# Design review: an antibody Fv against archaeal ribosomal protein eS6

The target was the small ribosomal subunit protein eS6 from *Natrinema*, possibly one domain of it. The binder was an antibody Fv, a VH paired with a VL.

Target sequence: MASFTVVVGDPESGSSYQLEAEEQDANRFMGKSIGEEVDGGSVGLDGYTLEITGGSDEAGRPLNGEVGGPNLTQVLMKGRQTGYHPKRDGERRRITVRGREISDAVAQVNASIAERGSTDVDDLLGEGGDDDE

Starting design, VH then VL: VH: DVQLQESGPSLVKPSQTLSLTCSVTGDDIEYHTNSWIRKFPGNRLEYMGYVRFTGSPDYNPSLKSRISITRDTSKNQYYLDLNSVTTEDTATYYCANRSTGYWGQGTLVTVSA VL: DIVLTQSPATLSVTPGNSVSLSCRASQSVKSLLHWYQQKSHESPRLLIKFPDYLASGIPSRFSGSGSGTDFTLSINSVETEDFGMYFCQQRLSAPYTFGGGTKLEIK

Predicted structure:
């Protein structure tokens, strides 16, 4: 039974929303990779389209868009990059990252609004979120 | 009652730039993502590109060197520029709201010497 | 480019009967498949996205299914306003290609 947090960023407002996807809704993300679209109805944003921008697994390892598939691998990092801050000039390290494909190993998916629906995000989440207050 | 209407020249000479306008009424385009699509003779559809509601474009790689998609939110209009056209660019050109899936009526552009 | 092959090219049907239209991709497009309708002398419009979400205002007699490479658009009890062209589009990767279309016509 797949379940994970979906953090949705709105590039217009700069706000982010922590939402949940469970069971059939989570299955809409399964097998998709960073850069791919998902219908916003999967997280209660009817009419919206989301783009997967990243994520992390249960151990906190980030998904890396440059690495295919859903599995862990080591990548050699040099210089400052997302998720890597060298302690010394010229230092290189192998770090473990997860491939870009969403699987049941993923605990959090990060997404951005790619296409807006006709109803504001706050109105959609207010209607769908009564029990969460 | 959201409507999209394409406008521009119906005849363009080879090597010129094709410039089209999409005028939107009934809604504010600063919240919309808009696509340009063309239909060639023989009913083949081709995605050309889109401009996101943030203003940033995304283009078909085959057209990337000669296409520009822009907008002016104060005029509620989108624009397509296609440089260096040939007779193979003869098509009906559509603008479309990418989210709602409503298209304009389309405008036939013929490229001929 | 991902090639989408639609079949049949033409489908003749008597109103009231049900039909299915096929779209096959040359490689997996996962669930990122949309369907469009274009009636004669009209512009296209979105029917279905991802590939089983009905667009706003689309009658429930339309439905979509499939994943990977094989997708189906179904019309239960075809009505006279349903005749026209139907196109599939993949949204997995640019260029976001379209199928060649299926013409639905009265038998």
């Amino acid at each position: 039974m797949a379940s994970f947090t979906v953090v949705v960023g709105d590039p217009e407002s700069g706000s982010s929303y922590q939402l949940e996807a469970e069971e059939q809704d989570a299955n809409r993300f399964m097998g998709k990779s960073i850069g791919e679209e998902v219908d916003g109805g999967s997280v209660g944003l009817d009419g919206y389209t989301l783009e997967i921008t990243g994520g992390s697994d249960e151990a906190g390892r980030p998904l890396n868009g440059e690495v295919g598939g859903p599995n862990l691998t080591q990548v050699l990092m040099k210089g400052r990059q997302t998720g890597y801050h060298p302690k010394r000039d010229g230092e290189r390290r192998r770090i473990t990252v997860r491939g870009r494909e969403i699987s049941d190993a993923v605990a959090q998916v990060n997404a951005s609004i790619a296409e807006r629906g006709s109803t504001d995000v706050d109105d959609l989440l207010g209607e769908g979120g009564d029990d969460d207050e | 009652d959201v409507q999209l209407q394409e406008s521009g020249p119906s005849l363009v000479k080879p090597s010129q730039t094709l410039s089209l306008t999409c005028s939107v009424t009934g809604d504010d385009i600063e919240y919309h993502t808009n696509s340009w699509i063309r239909k060639f003779p023989g009913n083949r559809l081709e995605y050309m590109g889109y401009v996101r509601f943030t203003g940033s474009p995304d283009y078909n790689p085959s057209l990337k060197s000669r296409i520009s998609i822009t907008r002016d939110t104060s005029k509620n209009q989108y624009y397509l520029d296609l440089n260096s056209v040939t007779t193979e660019d003869t098509a009906t050109y559509y603008c479309a709201n990418r989210s709602t899936g409503y298209w304009g009526q389309g405008t036939l552009v013929t490229v001929s010497a | 480019d991902i090639v989408l092959t639609q079949s049949p090219a033409t489908l003749s049907v008597t109103p009231g009967n049900s039909v299915s239209l096929s779209c096959r991709a040359s490689q997996s497009v996962k669930s990122l498949l949309h369907w469009y309708q274009q009636k004669s002398h009209e512009s296209p419009r979105l029917l279905i996205k991802f590939p089983d979400y009905l667009a706003s205002g689309i009658p429930s007699r339309f439905s979509g299914s499939g994943s990977g490479t094989d997708f189906t658009l179904s019309i239960n009890s075809v009505e006279t306003e349903d005749f026209g062209m139907y196109f599939c589009q993949q949204r997995l990767s640019a260029p976001y290609t379209f199928g060649g279309g299926t013409k639905l016509e009265i038998k």

Residues are numbered sequentially along each chain, not by an antibody scheme. Structures and binding outcomes alike were computed; nothing here was measured.

## The site before any change

The epitope mixed charges. Target R28 and K32 supplied positive charge, while E36, E37, D39 and E115 supplied negative charge. Beside them lay a less polar patch around target P11, I113 and A114.

VH covered that patch with F53, and VH T33 hydrogen-bonded to the backbone of target A114. VH R98 and VL R91 both formed salt bridges with target E37 and E115. On the VL side, K30 paired with target E36, D52 with R28 and K49 with D39. VL F50 packed along the strand from E37 to D39, and VL L92 lay against E36. Each mutant below was compared with the template, meaning the best design so far.

## The light-chain loops around R28, E36 and D39

The first mutant combined VH S56→T with VL Y53→N. VH S56, in CDR-H2, had no steady target contact. VL Y53, in CDR-L2, hydrogen-bonded to target R28 and packed on R28 and D39. The interaction made by the double variant was predicted to gain strength over the template, so both changes were carried forward. N53 now hydrogen-bonded to target D39, while T56 still touched nothing steadily. The nearby salt bridge from VL K49 to D39 was lost, so the contacts do not explain the gain, and the two changes cannot be separated.

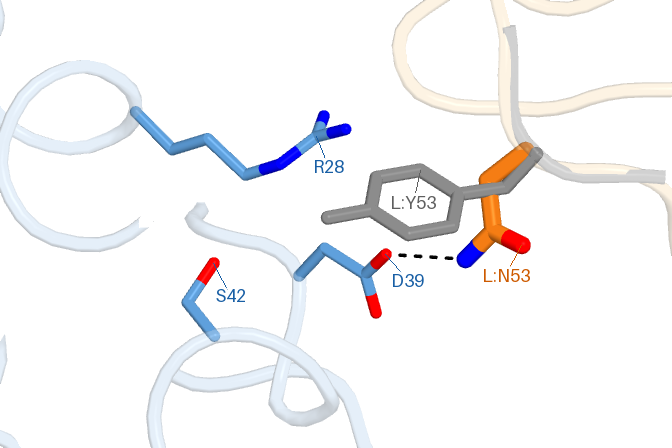
Close-up of VL Y53→N with target R28, D39 and S42; the old side chain is gray, the new one orange and the target's residues blue. These views use one predicted model apiece and draw its polar contacts as dashes; only those that persist from model to model count as bonds in the text.

The next mutant carried VL D52→S and VL L92→A. D52 held a salt bridge with target R28, and L92, in CDR-L3, packed on target E36. Predicted affinity for the target versus the template was far lower, and the template stayed. The model offered no trustworthy placement for either new residue. Serine lacks aspartate's charge and alanine is smaller than leucine, so either loss may have contributed.

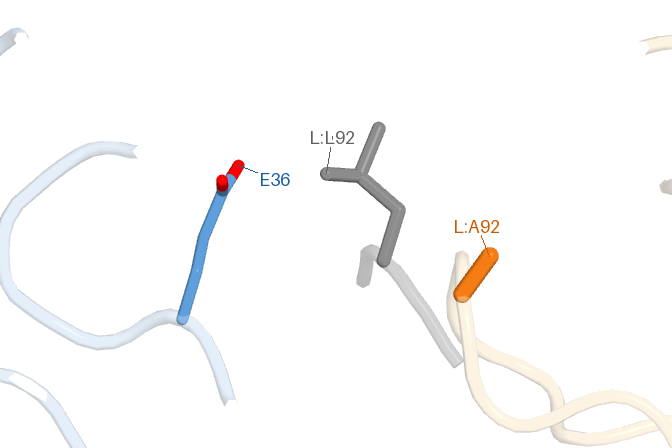
Close-up of VL L92→A with target E36.

VL K30→S and VL N53→E were then tried together. K30, in CDR-L1, formed a salt bridge with target E36 and hydrogen-bonded to the backbone of G31; N53 hydrogen-bonded to D39. The bottom line was far poorer predicted binding, and neither change was kept. No reliable contacts could be read for S30 or E53. A plausible reason is charge: serine could not pair with E36, and glutamate brought a negative charge towards D39.

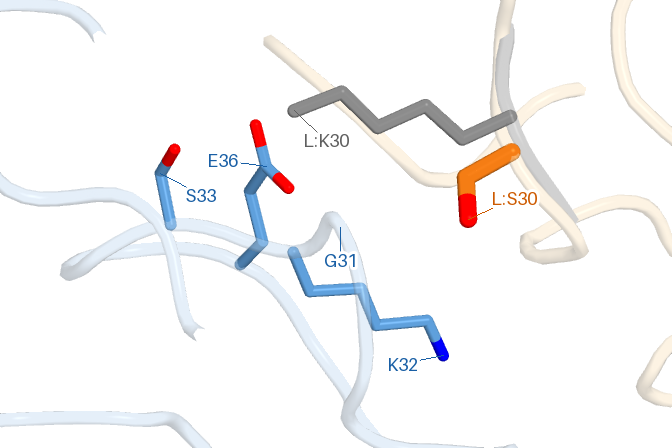
Close-up of VL K30→S, laid onto the earlier design's pose, with target G31, K32, S33 and E36.

VL N53→R was a single change at the residue that hydrogen-bonded to target D39. The complex formed by the target and the binder bearing R53 was likely tighter than with the template, and this mutant became the new template. R53 formed a salt bridge with D39 and packed on it, although it also sat near the like-charged R28. The backbone of VL F50 gained a hydrogen bond to R28. The new charge pairing with D39 probably outweighed the repulsion.

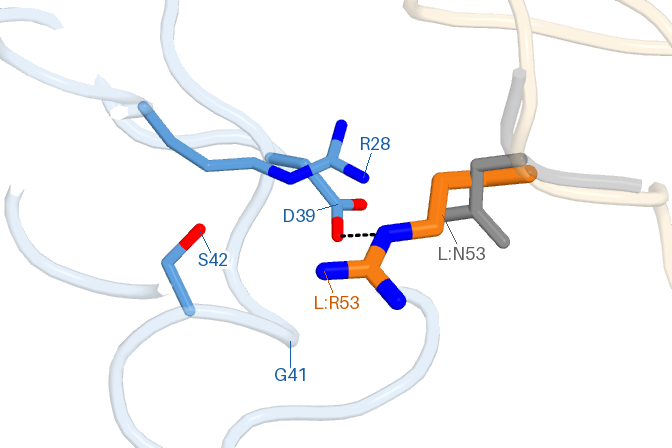
Close-up of VL N53→R with target R28, D39, G41 and S42.

## The P11 patch and the E37–E115 pair

One mutant joined VH F53→M to VL R91→I. F53, in CDR-H2, packed on target P11, I113, A114 and R116. R91, in CDR-L3, bridged target E37 and E115. The interaction made by this variant was predicted to lose a great deal of strength against the template, which was retained. Neither new side chain could be placed with confidence. Isoleucine has no charge to offer the two glutamates and methionine has no aromatic ring, but the pair does not show which mattered.

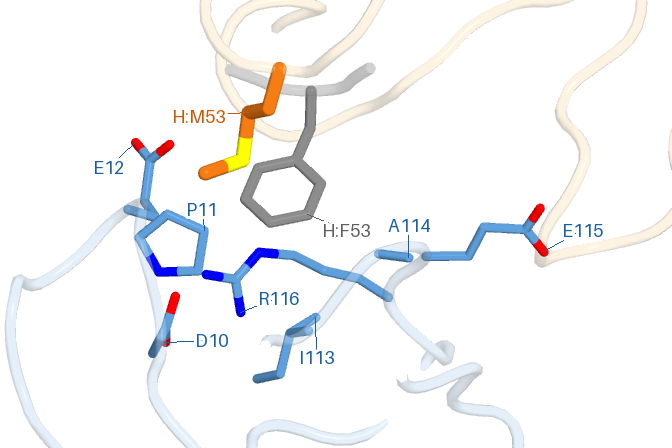
Close-up of VH F53→M, laid onto the earlier design's pose, with target D10, P11, E12, I113, A114, E115 and R116.

Another mutant kept a positive charge at that VL position, with R91→K, and added VL L92→Y. The template residues were the arginine facing E37 and E115 and the leucine packed on E36. Predicted target affinity was far lower than the template's, and both changes were dropped. The new contacts were too uncertain to interpret. Since lysine is also positive, loss of charge cannot be the explanation here; the larger, more polar tyrosine may have fitted poorly against E36.

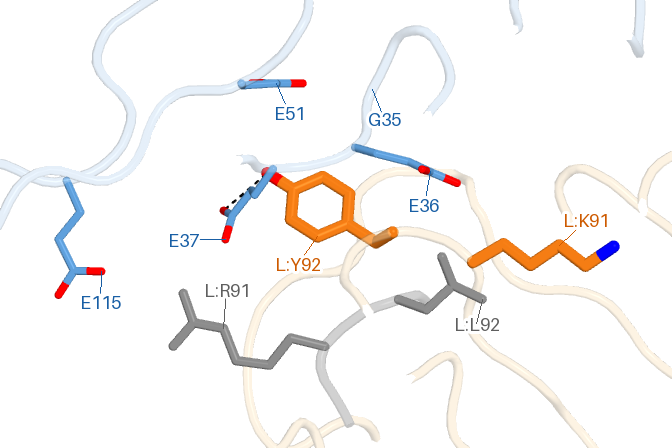
Close-up of VL L92→Y and R91→K with target G35, E36, E37, E51 and E115.

## The E12 edge, the central strand and the framework

VH Y31→N and VL F50→Y came next. Y31, in CDR-H1, packed on target E12. F50 packed on E37, V38, D39 and T49, and its backbone hydrogen-bonded to R28. Bottom line: far poorer predicted binding, with the template unchanged. The model did not settle on a dependable position for N31 or Y50. Asparagine is smaller than tyrosine, and tyrosine is more polar than phenylalanine; either difference could have weakened the packing.

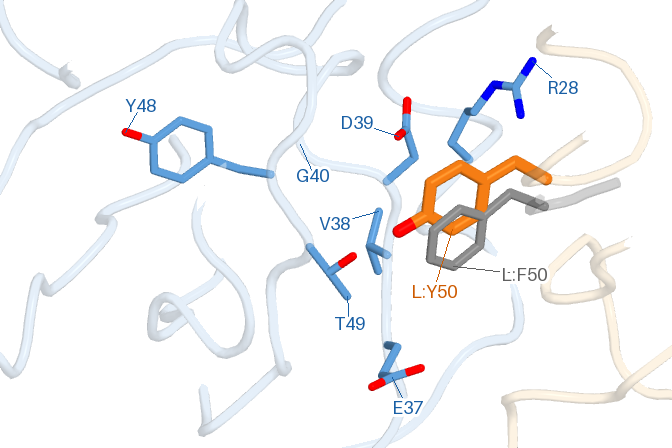
Close-up of VL F50→Y, laid onto the earlier design's pose, with target R28, E37, V38, D39, G40, Y48 and T49.

The following mutant paired VL K49→D with VL R53→Y. K49, a framework residue, made only marginal contact with target D39, G47, Y48 and T49, whereas R53 held the salt bridge with D39. The complex with this binder was likely much looser than with the template, so neither change went forward. Nothing firm could be said about the new contacts. Aspartate at 49 put negative charge near D39, and tyrosine gave up the R53 charge pairing. Tyrosine had occupied position 53 in the starting design, so it was not plainly unworkable there by itself.

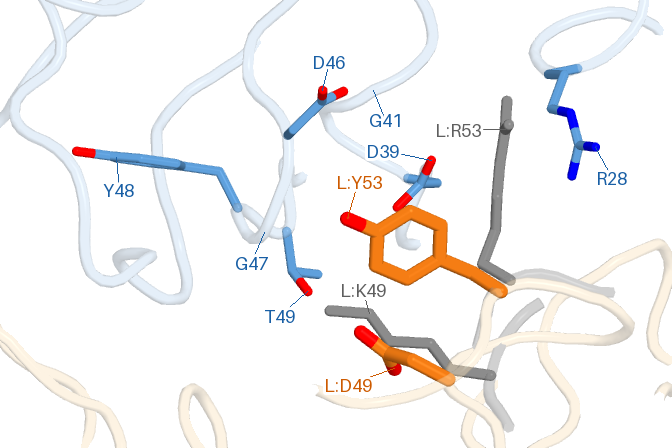
Close-up of VL R53→Y and K49→D, laid onto the earlier design's pose, with target R28, D39, G41, D46, G47, Y48 and T49.

VH R52→N was combined with VL R91→L. VH R52 formed a salt bridge with target E51, and VL R91 formed its pair with E37 and E115. The interaction made by this variant was predicted to be far weaker than the template's, and the template stood. The predicted pose was too unsure to show what replaced those contacts. Both changes removed a positive charge facing acidic residues, which is the likeliest common cause.

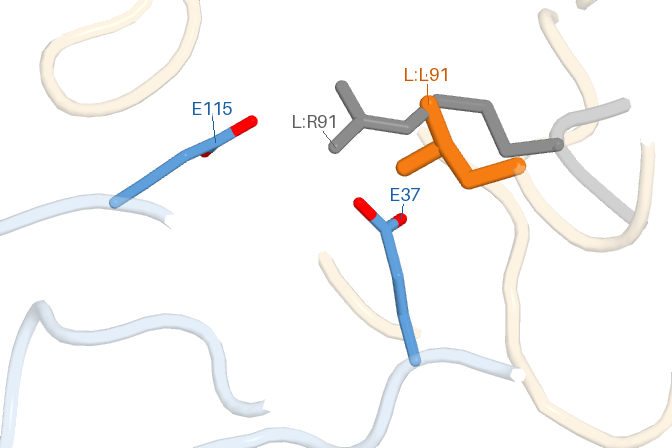
Close-up of VL R91→L, laid onto the earlier design's pose, with target E37 and E115.

VH F53→L and VL D52→Y were then tested together. F53 covered the P11, I113, A114 and R116 patch, while D52 paired with R28. Predicted affinity versus the template was far lower, and the mutant was set aside. Neither replacement had a pose worth reading. Leucine is hydrophobic but not aromatic, and tyrosine cannot supply aspartate's negative charge to R28; the individual effects remain unresolved.

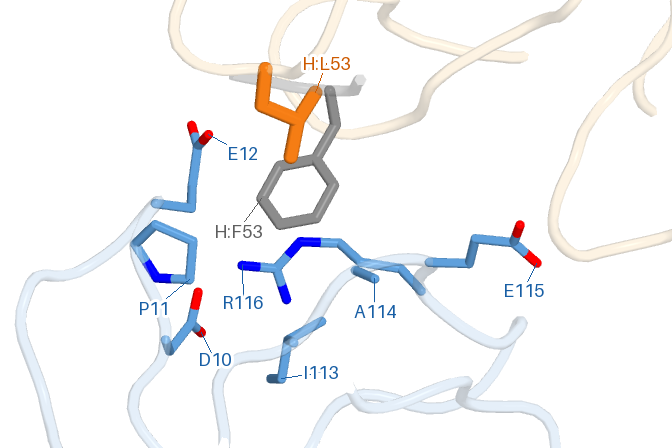
Close-up of VH F53→L, laid onto the earlier design's pose, with target D10, P11, E12, I113, A114, E115 and R116.

## Charge placement beside K32 and D39

VL S31→K was a single change in CDR-L1, where S31 hydrogen-bonded to target K32. The bottom line was far poorer predicted binding, and serine was kept. The lysine's position was not predicted reliably. Because this change stood alone, the loss can be assigned to it, probably through repulsion between the new positive charge and K32, with R28 also nearby.

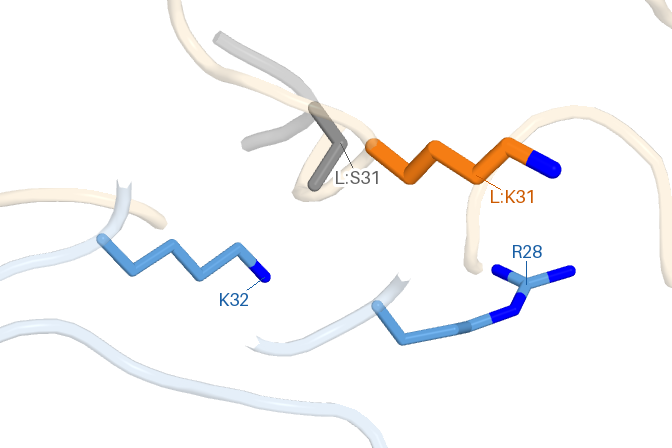
Close-up of VL S31→K, laid onto the earlier design's pose, with target R28 and K32.

VH Y31→S and VL R53→E formed the next pair. Y31 packed on target E12; R53 packed on D39 and formed a salt bridge with it. The complex formed with this mutant was likely much looser than with the template, which was left as it was. No clear picture emerged for either new residue. Reversing the charge opposite D39 is a likely contributor, but this pair alone could not exclude the smaller serine.

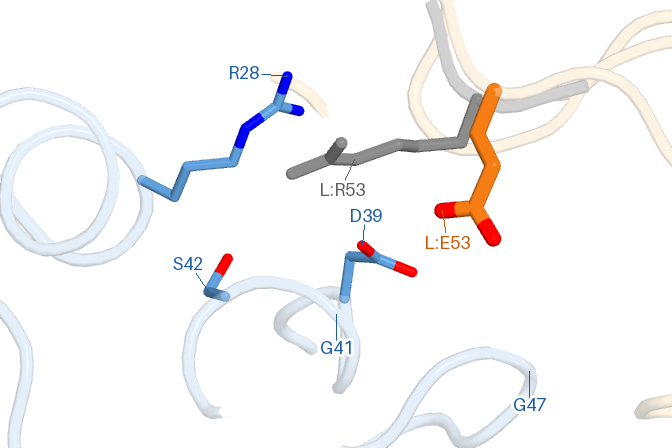
Close-up of VL R53→E, laid onto the earlier design's pose, with target R28, D39, G41, S42 and G47.

VL R53→E was also made by itself, removing the same D39 salt bridge while leaving VH Y31 in place. The interaction made by this single variant was predicted to lose much strength against the template, and R53 was retained. E53 had no dependable pose. The change was therefore enough to cause a large predicted loss without help from VH, consistent with repulsion between glutamate and D39.

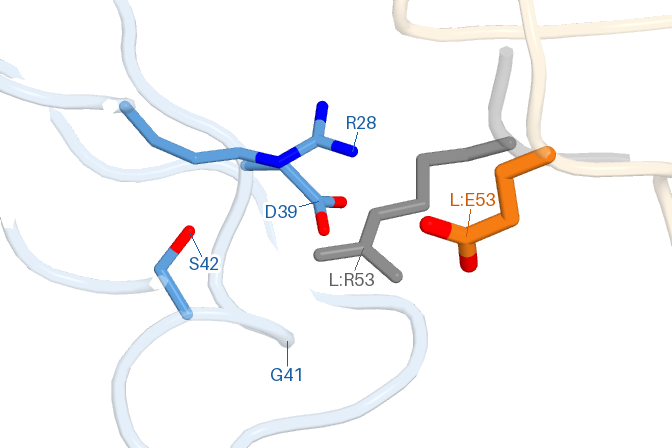
Close-up of VL R53→E, laid onto the earlier design's pose, with target R28, D39, G41 and S42.

VL D52→N and VL R91→L shared another mutant. D52 paired with target R28, and R91 with E37 and E115. Predicted target affinity was far lower than the template's, so neither was adopted. The replacement contacts could not be trusted. Asparagine is close to aspartate in size but uncharged, and leucine is uncharged too, so lost charge pairing is a reasonable inference for the combination.

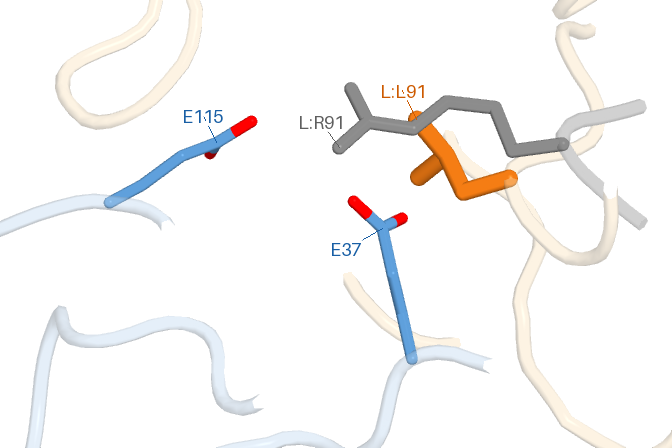
Close-up of VL R91→L, laid onto the earlier design's pose, with target E37 and E115.

## CDR-H1, from E12 to A114

VH Y31→R was joined to VL S31→D. The old tyrosine packed on target E12, and the old serine hydrogen-bonded to K32. Bottom line: better predicted binding, and both changes entered the template. VH R31 formed salt bridges with E12 and D120 and packed on E12 and R116, despite the like charge of R116. VL D31 formed salt bridges with R28 and K32. Each new charge met opposite charge on the target, which probably helped, though their separate shares are unknown.

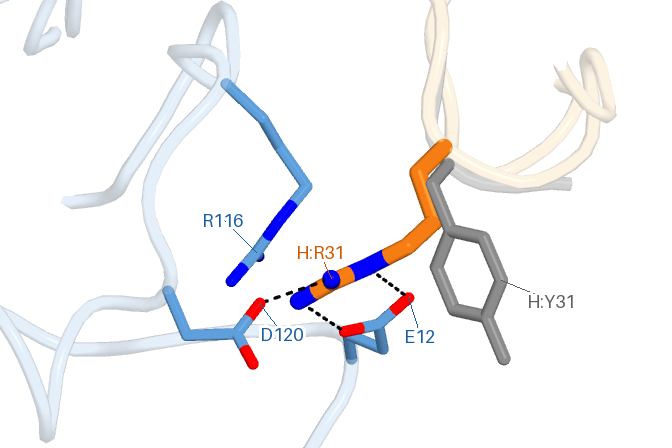
Close-up of VH Y31→R with target E12, R116 and D120.

VH T33→R was a single change in the same loop. T33 hydrogen-bonded to the backbone of target A114 and packed on E115. The complex bearing R33 was likely looser than with the template, so threonine stayed. R33 kept the A114 hydrogen bond and gained salt bridges with E37, E51 and E115, but VH T54 lost its packing on P11. The added contacts do not explain the decline; the larger side chain may have disturbed its surroundings.

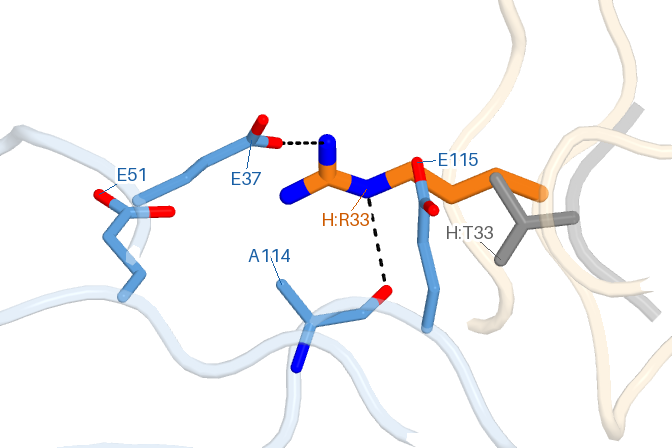
Close-up of VH T33→R with target E37, E51, A114 and E115.

## The resulting interface and what it asks for

The overall best design was the one carrying VH Y31→R and S56→T with VL S31→D and Y53→R. It was predicted to bind far better than the starting design, with a confidently modelled interface.

Final design, VH then VL: VH: DVQLQESGPSLVKPSQTLSLTCSVTGDDIERHTNSWIRKFPGNRLEYMGYVRFTGTPDYNPSLKSRISITRDTSKNQYYLDLNSVTTEDTATYYCANRSTGYWGQGTLVTVSA VL: DIVLTQSPATLSVTPGNSVSLSCRASQSVKDLLHWYQQKSHESPRLLIKFPDRLASGIPSRFSGSGSGTDFTLSINSVETEDFGMYFCQQRLSAPYTFGGGTKLEIK

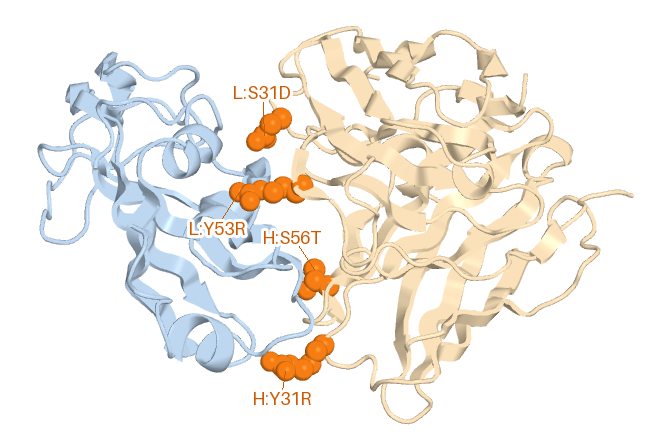
The whole final complex, with the target pale blue, the binder pale orange, and the side chains that differ from the start shown as orange spheres.

The predictions favor a binder that mirrors the target's charges residue by residue. VL position 53 suits arginine facing D39; glutamate there was damaging by itself. VL position 31 should avoid lysine near K32 and R28. Aspartate is the better candidate, although its benefit was seen only alongside VH R31, itself a promising partner for E12 and D120.

The predictions also favor keeping VL D52 for R28, VL R91 for E37 and E115, and VL K30 for E36. Every replacement tried at these positions came with a large predicted loss, but always in a pair, so their individual importance is likely rather than proven. The same caution covers the hydrophobic contacts: aromatic VH F53 on the P11–A114 patch, VL F50 along the central strand, and VL L92 against E36.

VH position 33 is best left as a small threonine. Its arginine mutant gained salt bridges and still fared worse in the prediction: extra contacts do not guarantee a better interface.